Side-chain replacements in a minibinder against an HPt domain-containing protein

The starting design was an 88-residue helical minibinder that lay with its first and fourth helices against a helical face of the target, an HPt domain-containing protein from Planctomycetota.

Target sequence: MEFNINPNHQQQPTNRLVSTYSGDPEIHDLVVEFVREMPHRVRLANEAFMRGDRLRLQFWAHQMHGGAGGYGFLEISKKAAILEKTISTNQPLENIFQALLVVTNLCERASAN

Starting binder sequence: MKSKKEEIRETLDDLLDALIDYAAEDDPESYEEVMKYLKKLEENGELSGFVKEMTEAVEERKNGESSASGFLKKVWKILIKHFPDFYK

The two are predicted to dock like this:
């Protein structure tokens, strides 16, 4: 029998990242809306990178860092901050792309529940 | 009056836009737009390797063999392999 890296870890079908605020009914509706917007946010980030628009991608990373953190997606917030720093320190385009892939992979797993 | 190099670059920009749309929409209309620009670039014999590699990536996505993110990663690698100055 095989599980992911941890044999005792129960893996959900999508490896969902659930907000730390999932149990708060006042904040939950805001988390739902944030998650609903996530595919569009990912599309915008990918477009900015593919077009070479570093300033737009840096702004995106900054906004994702704050937004994800505010809605209880702390790992997304952390990786978005790393992406922002990778851009602001003018690292090679390959490094920026790898940092972006980390963020967008997490974004695609985000869940309000 | 555009040079051949300028026309190729404009077609590559259009192709990139179409590839981004195809990654997101994954539908016949966006696929046909990608193939339109690949056919236009194929008219340049020196670009046949690029067109072949990109067509293979597009067909992988069409057959359900790659995610949107995996597809775009491959697109990016093909683009910088053949046009290392594209983003400069």
């Amino acid at each position: 029998m095989e599980f992911n890296i941890n044999p005792n870890h129960q893996q959900q079908p999508t490896n969902r990242l659930v907000s730390t605020y999932s149990g708060d009914p006042e904040i939950h509706d805001l988390v739902v809306e944030f998650v609903r917007e996530m595919p569009h946010r990912v599309r915008l980030a990918n477009e900015a990178f593919m077009r070479g628009d570093r300033l737009r991608l840096q702004f995106w990373a900054h906004q994702m860092h704050g937004g994800a953190g505010g809605y209880g997606f702390l790992e997304i917030s952390k990786k978005a901050a790393i992406l922002e720093k990778t851009i602001s320190t003018n690292q090679p385009l390959e490094n920026i792309f790898q940092a972006l892939l980390v963020v967008t992979n997490l974004c695609e797993r985000a869940s309000a529940n | 009056m555009k040079s051949k190099k300028e026309e190729i670059r404009e077609t590559l920009d259009d192709l990139l836009d179409a590839l981004i749309d195809y990654a997101a929409e994954d539908d016949p209309e966006s696929y046909e737009e990608v193939m339109k620009y690949l056919k236009k670039l194929e008219e340049n014999g020196e670009l046949s390797g690029f067109v072949k590699e990109m067509t293979e990536a597009v067909e992988e996505r069409k057959n359900g063999e790659s995610s949107a993110s995996g597809f775009l990663k491959k697109v990016w690698k093909i683009l910088i392999k053949h046009f290392p100055d594209f983003y400069k």

All structures and binding outcomes here were computed, and none has experimental backing.

On binder helix 1, Leu16 rested on the target's Met50, Ile20 on Glu47 and Met50, and Ala24 on Arg43. The binder's Asp17 formed a salt bridge with target Arg51, and its Asp21 and Glu25 paired with Arg43, although Asp21 also lay near the like-charged Glu47.

On binder helix 4, Ser69 hydrogen-bonded to the target's Glu108, Leu72 touched Asn46, Lys73 lay across Phe97 and Leu101, and Val75 met Met50. The binder's Trp76 sat among target Phe49, Met50, Leu93, Glu94 and Phe97. In the closing loop, binder Tyr87 hydrogen-bonded to the backbone of Met50 and leaned on Met50, Arg51, Gly52 and Leu93. Every replacement below was made in the binder and compared with the running best, initially this design.

Variant 1. As for Leu16→Phe + Lys73→Leu + Val75→Ala, the binder ended up with far worse predicted binding. Leu16 and Val75 had both touched the target's Met50, and Lys73 had covered Phe97 and Leu101. No reliable pose emerged, so the new contacts were unknown. Enlarging one neighbour of Met50 while shrinking another may have spoiled the fit, but no single replacement could be blamed.

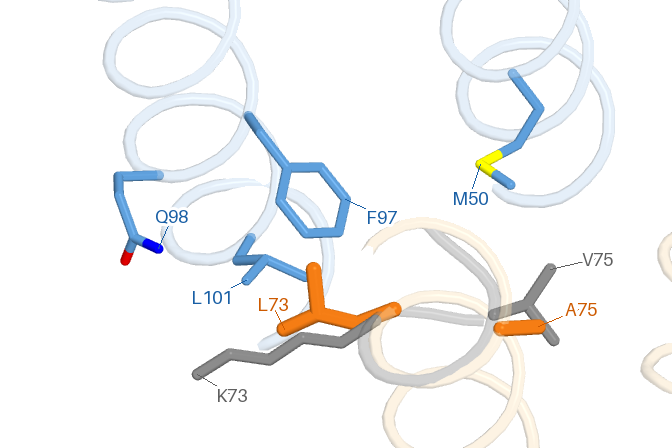
Lys73→Leu and Val75→Ala overlaid on the earlier pose near target Met50, Phe97 and Leu101, with old side chains gray, new ones orange and target residues blue. Only one of the repeated predictions is pictured each time, with dashes for its possible hydrogen bonds; the discussion ignores those that don't recur across predictions.

Variant 2. In the event of Trp76→Tyr + Tyr87→Trp, affinity was expected to fall sharply. The binder could not be placed with confidence. Tyrosine offers less ring surface to the target patch around Phe49 and Phe97, while tryptophan at 87 lacks the hydroxyl that probably reached the Met50 backbone. Either change could have mattered.

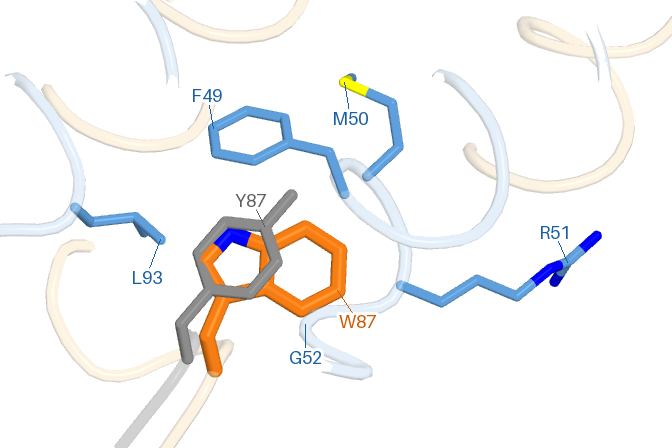
Tyr87→Trp overlaid on the earlier pose beside target Met50, Arg51, Gly52 and Leu93.

Variant 3. Asp17→Trp + Ser69→His seemed to diminish predicted affinity. Two small polar residues, which had paired with the target's Arg51 and Glu108 respectively, gave way to rings. Those may have been too bulky for their sites, although the uncertain pose left this unresolved.

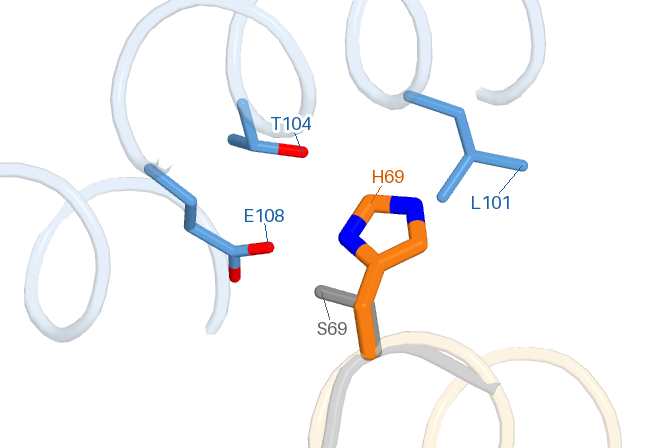
Ser69→His overlaid on the earlier pose near target Leu101, Thr104 and Glu108.

Variant 4. Once Ile20→Gln + Glu25→Leu + Leu72→Tyr was in the sequence, computed affinity was much lower. The variant put a polar amide where Ile20 had met the target's Glu47 and Met50, removed one charged partner of Arg43, and brought a large ring to the position facing Asn46. With no dependable pose, these effects could not be separated.

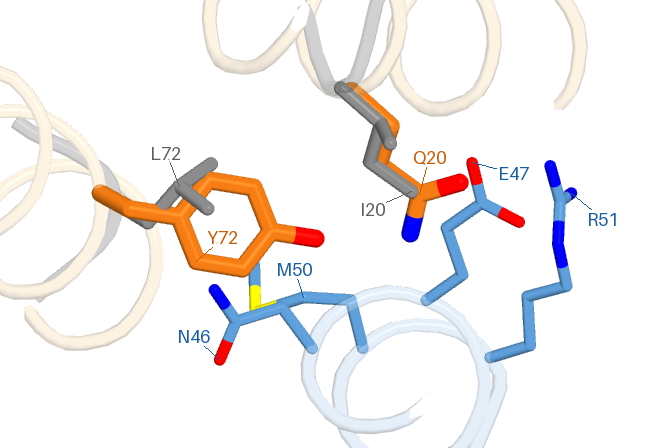
Leu72→Tyr and Ile20→Gln overlaid on the earlier pose with target Asn46, Glu47, Met50 and Arg51.

Variant 5. As for Ala24→Asp + Tyr87→Trp, modelled binding ended up far worse. An aspartate facing the target's Arg43 might look attractive, but it joined the binder's Asp21 and Glu25 in an already acidic stretch. Tryptophan at 87 was also shared with variant 2, which made it a suspect without isolating it. The placement was again unreliable.

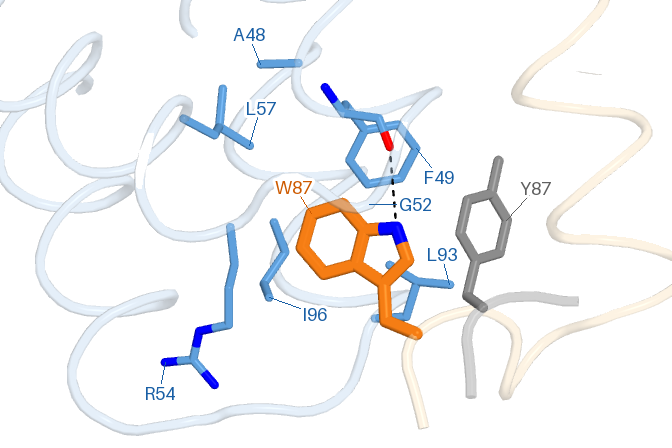
Tyr87→Trp with target Phe49, Gly52, Arg54, Leu57 and Leu93.

Variant 6. With Ala24→Met + Leu72→Asp + Tyr87→Met, affinity was predicted to decrease. The model found no convincing arrangement. The variant lengthened the side chain facing the target's Arg43, put a charge in place of the leucine against Asn46, and gave up both the ring and the hydroxyl beside Met50. Any of these might have been costly.

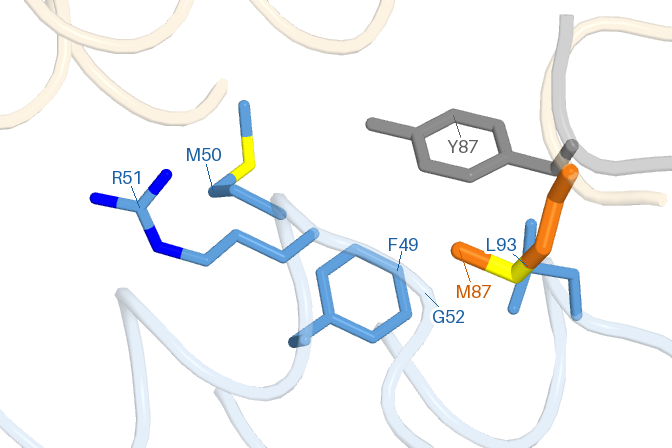
Tyr87→Met overlaid on the earlier pose beside target Met50, Arg51, Gly52 and Leu93.

Variant 7. Asp21→Lys + Leu72→Ala seemed to diminish computed affinity greatly. Lysine would have relieved the repulsion from the target's Glu47, but it also replaced the salt bridge to Arg43 with a meeting of positive charges. Alanine offered less surface to Asn46. Both explanations remained conjecture because the pose was uncertain.

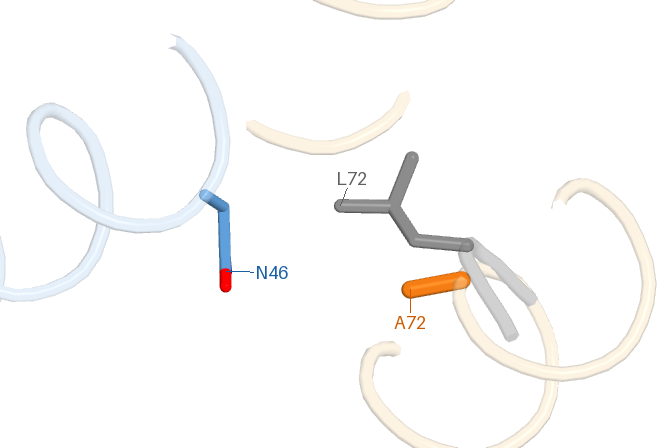
Leu72→Ala overlaid on the earlier pose next to target Asn46.

Variant 8. Once Ile20→Asn + Trp76→Leu was in place, predicted affinity was lower. Asparagine brought a polar group toward the target's Met50, and leucine was probably too small to span Phe49, Leu93 and Phe97 as the indole had. No trustworthy pose was available to check this, and the starting design remained the running best.

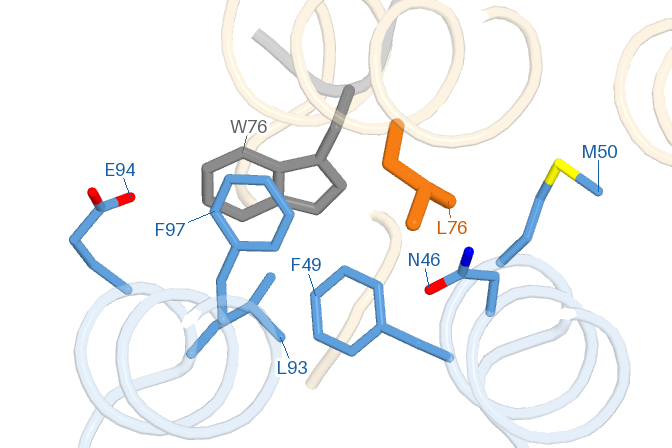
Trp76→Leu among target Phe49, Met50, Leu93, Glu94 and Phe97.

Variant 9. As for Lys73→Leu alone, the binder ended up with far better predicted binding. Leucine touched the same target residues as lysine, Phe97 and Leu101, so the gain probably came from covering that nonpolar surface without bringing a charge to it. Elsewhere, the binder's Leu72 reached Met50 and its Tyr87 left Arg51. In hindsight, the loss in variant 1 pointed to Leu16→Phe, Val75→Ala or the combination. Leu73 was carried forward in the new running best.

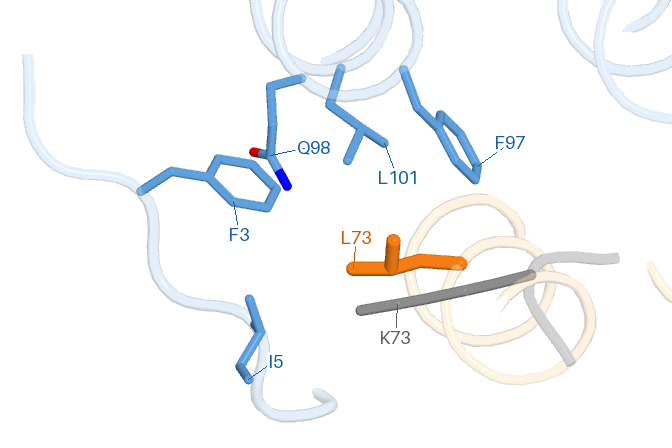
Lys73→Leu beside target Phe97, Gln98 and Leu101.

Variant 10. In the event of Ser30→Ala + Tyr31→Phe + Thr55→Lys, affinity was expected to decrease. These positions, on binder helices 2 and 3, had no lasting contact with the target before or after. The only difference at the interface was that binder Tyr87 regained target Arg51, so the contacts did not explain the loss.

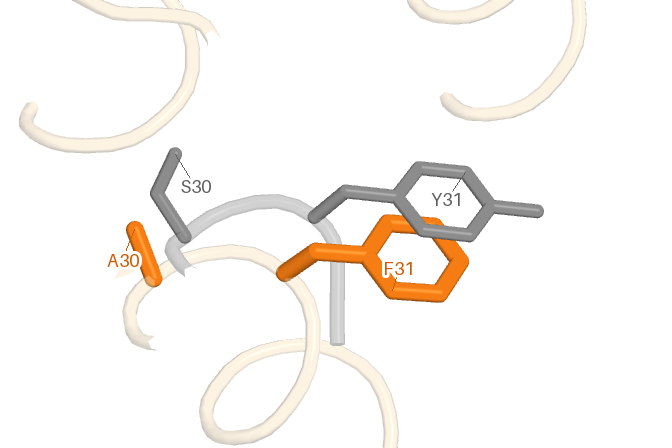
Ser30→Ala and Tyr31→Phe, with no target residue near enough to draw.

Variant 11. Asp13→Ile + Ile20→Val + Glu25→Thr, all on helix 1, seemed to enhance predicted affinity. Ile20 had been touching the target's Glu47, Met50 and Arg51, whereas the smaller valine lay against Arg43, Asn46 and Glu47. Ile13 just grazed Arg51, where the aspartate had made no steady contact. Thr25 gave up the salt bridge and only brushed Arg43. The binder's Ala24 also lost its packing on Arg43, and its Asp17 came near the like-charged Glu47. A less acidic helix with a compact residue at 20 may have seated better, though the credit belonged to the set. All three were kept in the running best.

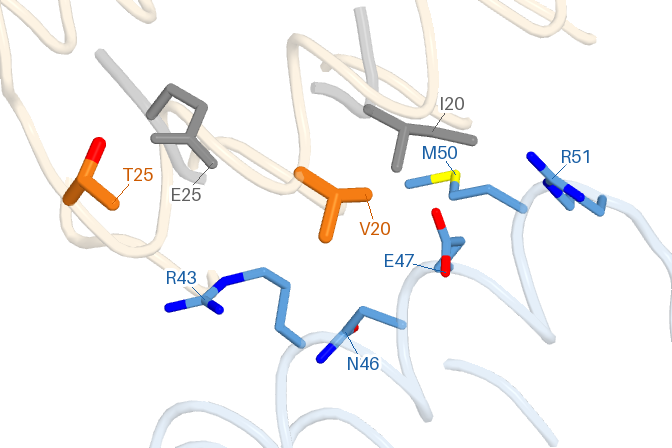
Ile20→Val and Glu25→Thr with target Arg43, Asn46, Glu47, Met50 and Arg51.

Variant 12. Once Lys62→Ala was in the sequence, computed affinity was essentially unchanged. Neither side chain at this helix 3 position engaged the target steadily, which fitted the neutral result. The replacement was not kept.

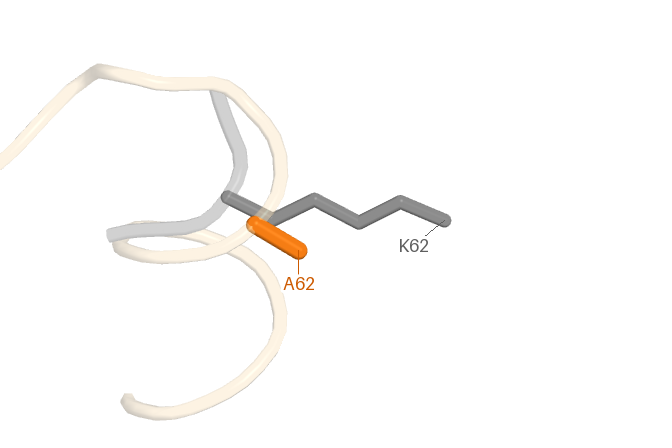
Lys62→Ala, with no target residue within drawing range.

Variant 13. As for Asp17→Asn + Tyr87→Phe, predicted binding ended up far worse. Both replacements roughly preserved shape, yet the binder no longer had a reliable pose. Asparagine removed the charge that had attracted the target's Arg51 and repelled Glu47, and phenylalanine could not hydrogen-bond to the Met50 backbone. Every replacement of Tyr87 so far had accompanied a loss, suggesting a role for its hydroxyl, but none had been made alone.

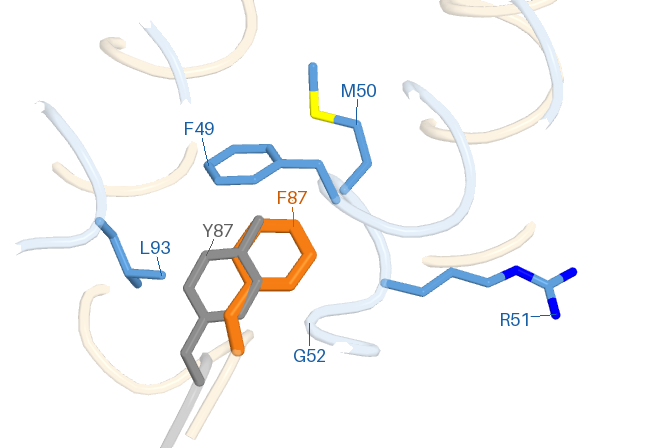
Tyr87→Phe overlaid on the earlier pose beside target Met50, Arg51, Gly52 and Leu93.

Variant 14. With Ser69→Trp + Leu73→Phe, affinity was expected to drop steeply. Ser69 had by now been resting on the target's Leu101, and tryptophan kept that contact while adding Asn105. Phe73 retained Phe97 but lost Leu101. The binder's Val20 and Val75 both gained Met50, so added contacts did not ensure a better prediction. Two large rings a helical turn apart may have kept helix 4 from settling closely.

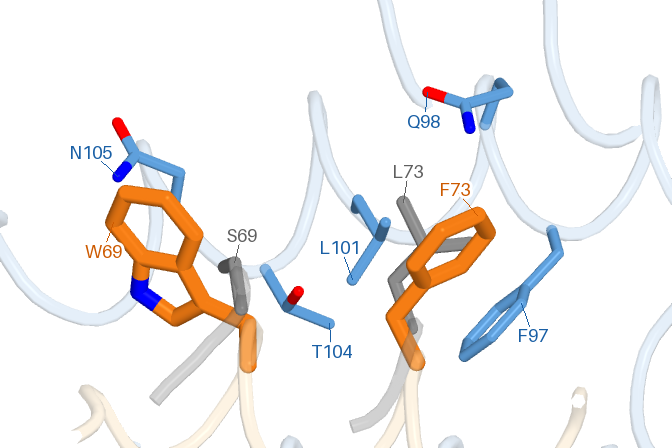
Ser69→Trp and Leu73→Phe with target Phe97, Leu101, Thr104 and Asn105.

Variant 15. Leu16→Ala seemed to diminish modelled affinity. Alanine still touched the target's Met50, and the binder's Val20 gained that residue while Leu72 lost it. Because this replacement stood alone, it showed that leucine was preferred here, probably because a methyl group covers too little of the methionine.

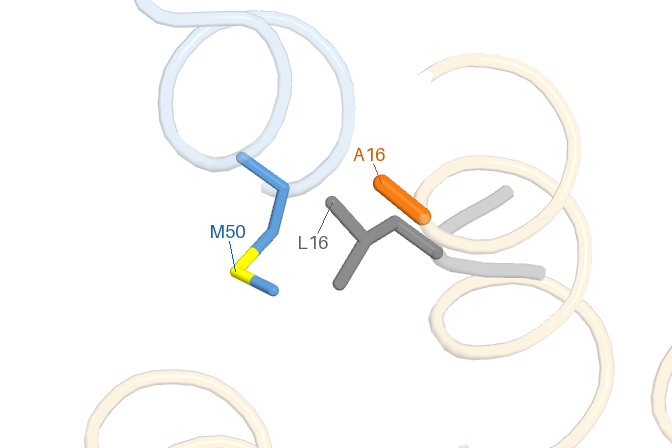
Leu16→Ala next to target Met50.

Variant 16. Once Asp17→Val + Ala24→Val was in the sequence, predicted affinity was higher. Val17 lay against the target's Glu47 and Arg51, giving up the salt bridge to the arginine but ending the repulsion from the glutamate. Where Ala24 had hardly reached Arg43, valine met Phe3, Pro39 and Arg43. The pose shifted as well. The binder's Val20 gained Met50, and Ala68 met Glu108 with a backbone hydrogen bond, while Leu72 and Trp76 left Met50 and Leu73 left Phe97. Compact nonpolar side chains apparently suited this face, though neither was tested separately. Both were carried forward.

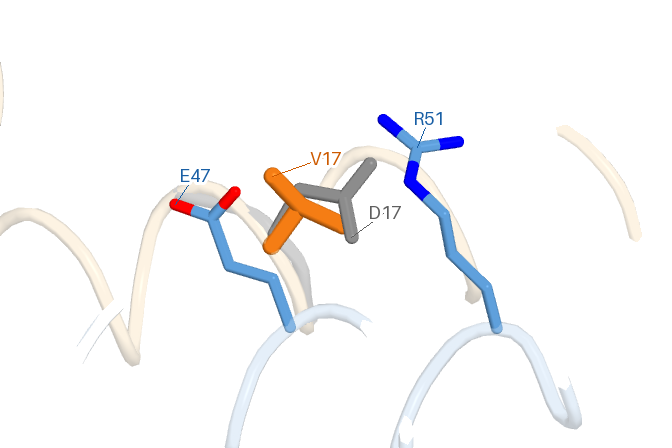
Asp17→Val beside target Glu47 and Arg51, with the old binder overlaid on the new pose.

Variant 16 was the overall best, with a confidently modelled interface and far better predicted binding than the start. It carried Asp13→Ile + Asp17→Val + Ile20→Val + Ala24→Val + Glu25→Thr + Lys73→Leu.

Final binder sequence: MKSKKEEIRETLIDLLVALVDYAVTDDPESYEEVMKYLKKLEENGELSGFVKEMTEAVEERKNGESSASGFLLKVWKILIKHFPDFYK

In the final model, the binder also engaged the target's N-terminal loop. Its Thr25 touched Met1, Ala68 touched Phe3, Asp26 and Arg61 hydrogen-bonded to Asn4, and Asn63 made a backbone hydrogen bond to His9.

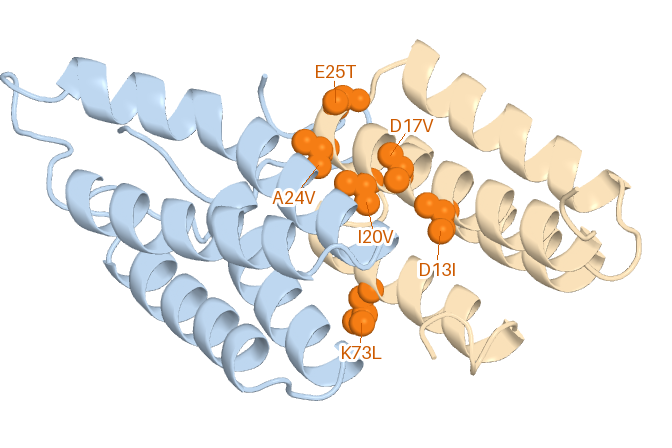
The whole final complex, with the target pale blue, the binder pale orange and side chains that differ from the start as orange spheres.

For this target, the predictions favored well-fitted nonpolar side chains with a few polar anchors. The clearest evidence supported leucine at binder position 73, against target Leu101, and leucine at 16, against Met50. Valines at 17, 20 and 24 suited the target surface from Pro39 to Arg51, although each arrived with other replacements. The best design also kept Trp76 on the Phe49, Leu93 and Phe97 patch, Tyr87 bonded to the Met50 backbone, Asp21 paired with Arg43, and a small Ser69 bonded to Asn105 and Glu108. Salt bridges from binder positions 17 and 25 were dispensable.

The predictions argued against lysine at binder position 73 and alanine at 16. With less certainty, since the replacements came in groups, they also disfavored rings at 69 and 73, polar amides at 20, a positive charge at 21, and the tested substitutes for Leu72, Trp76 and Tyr87.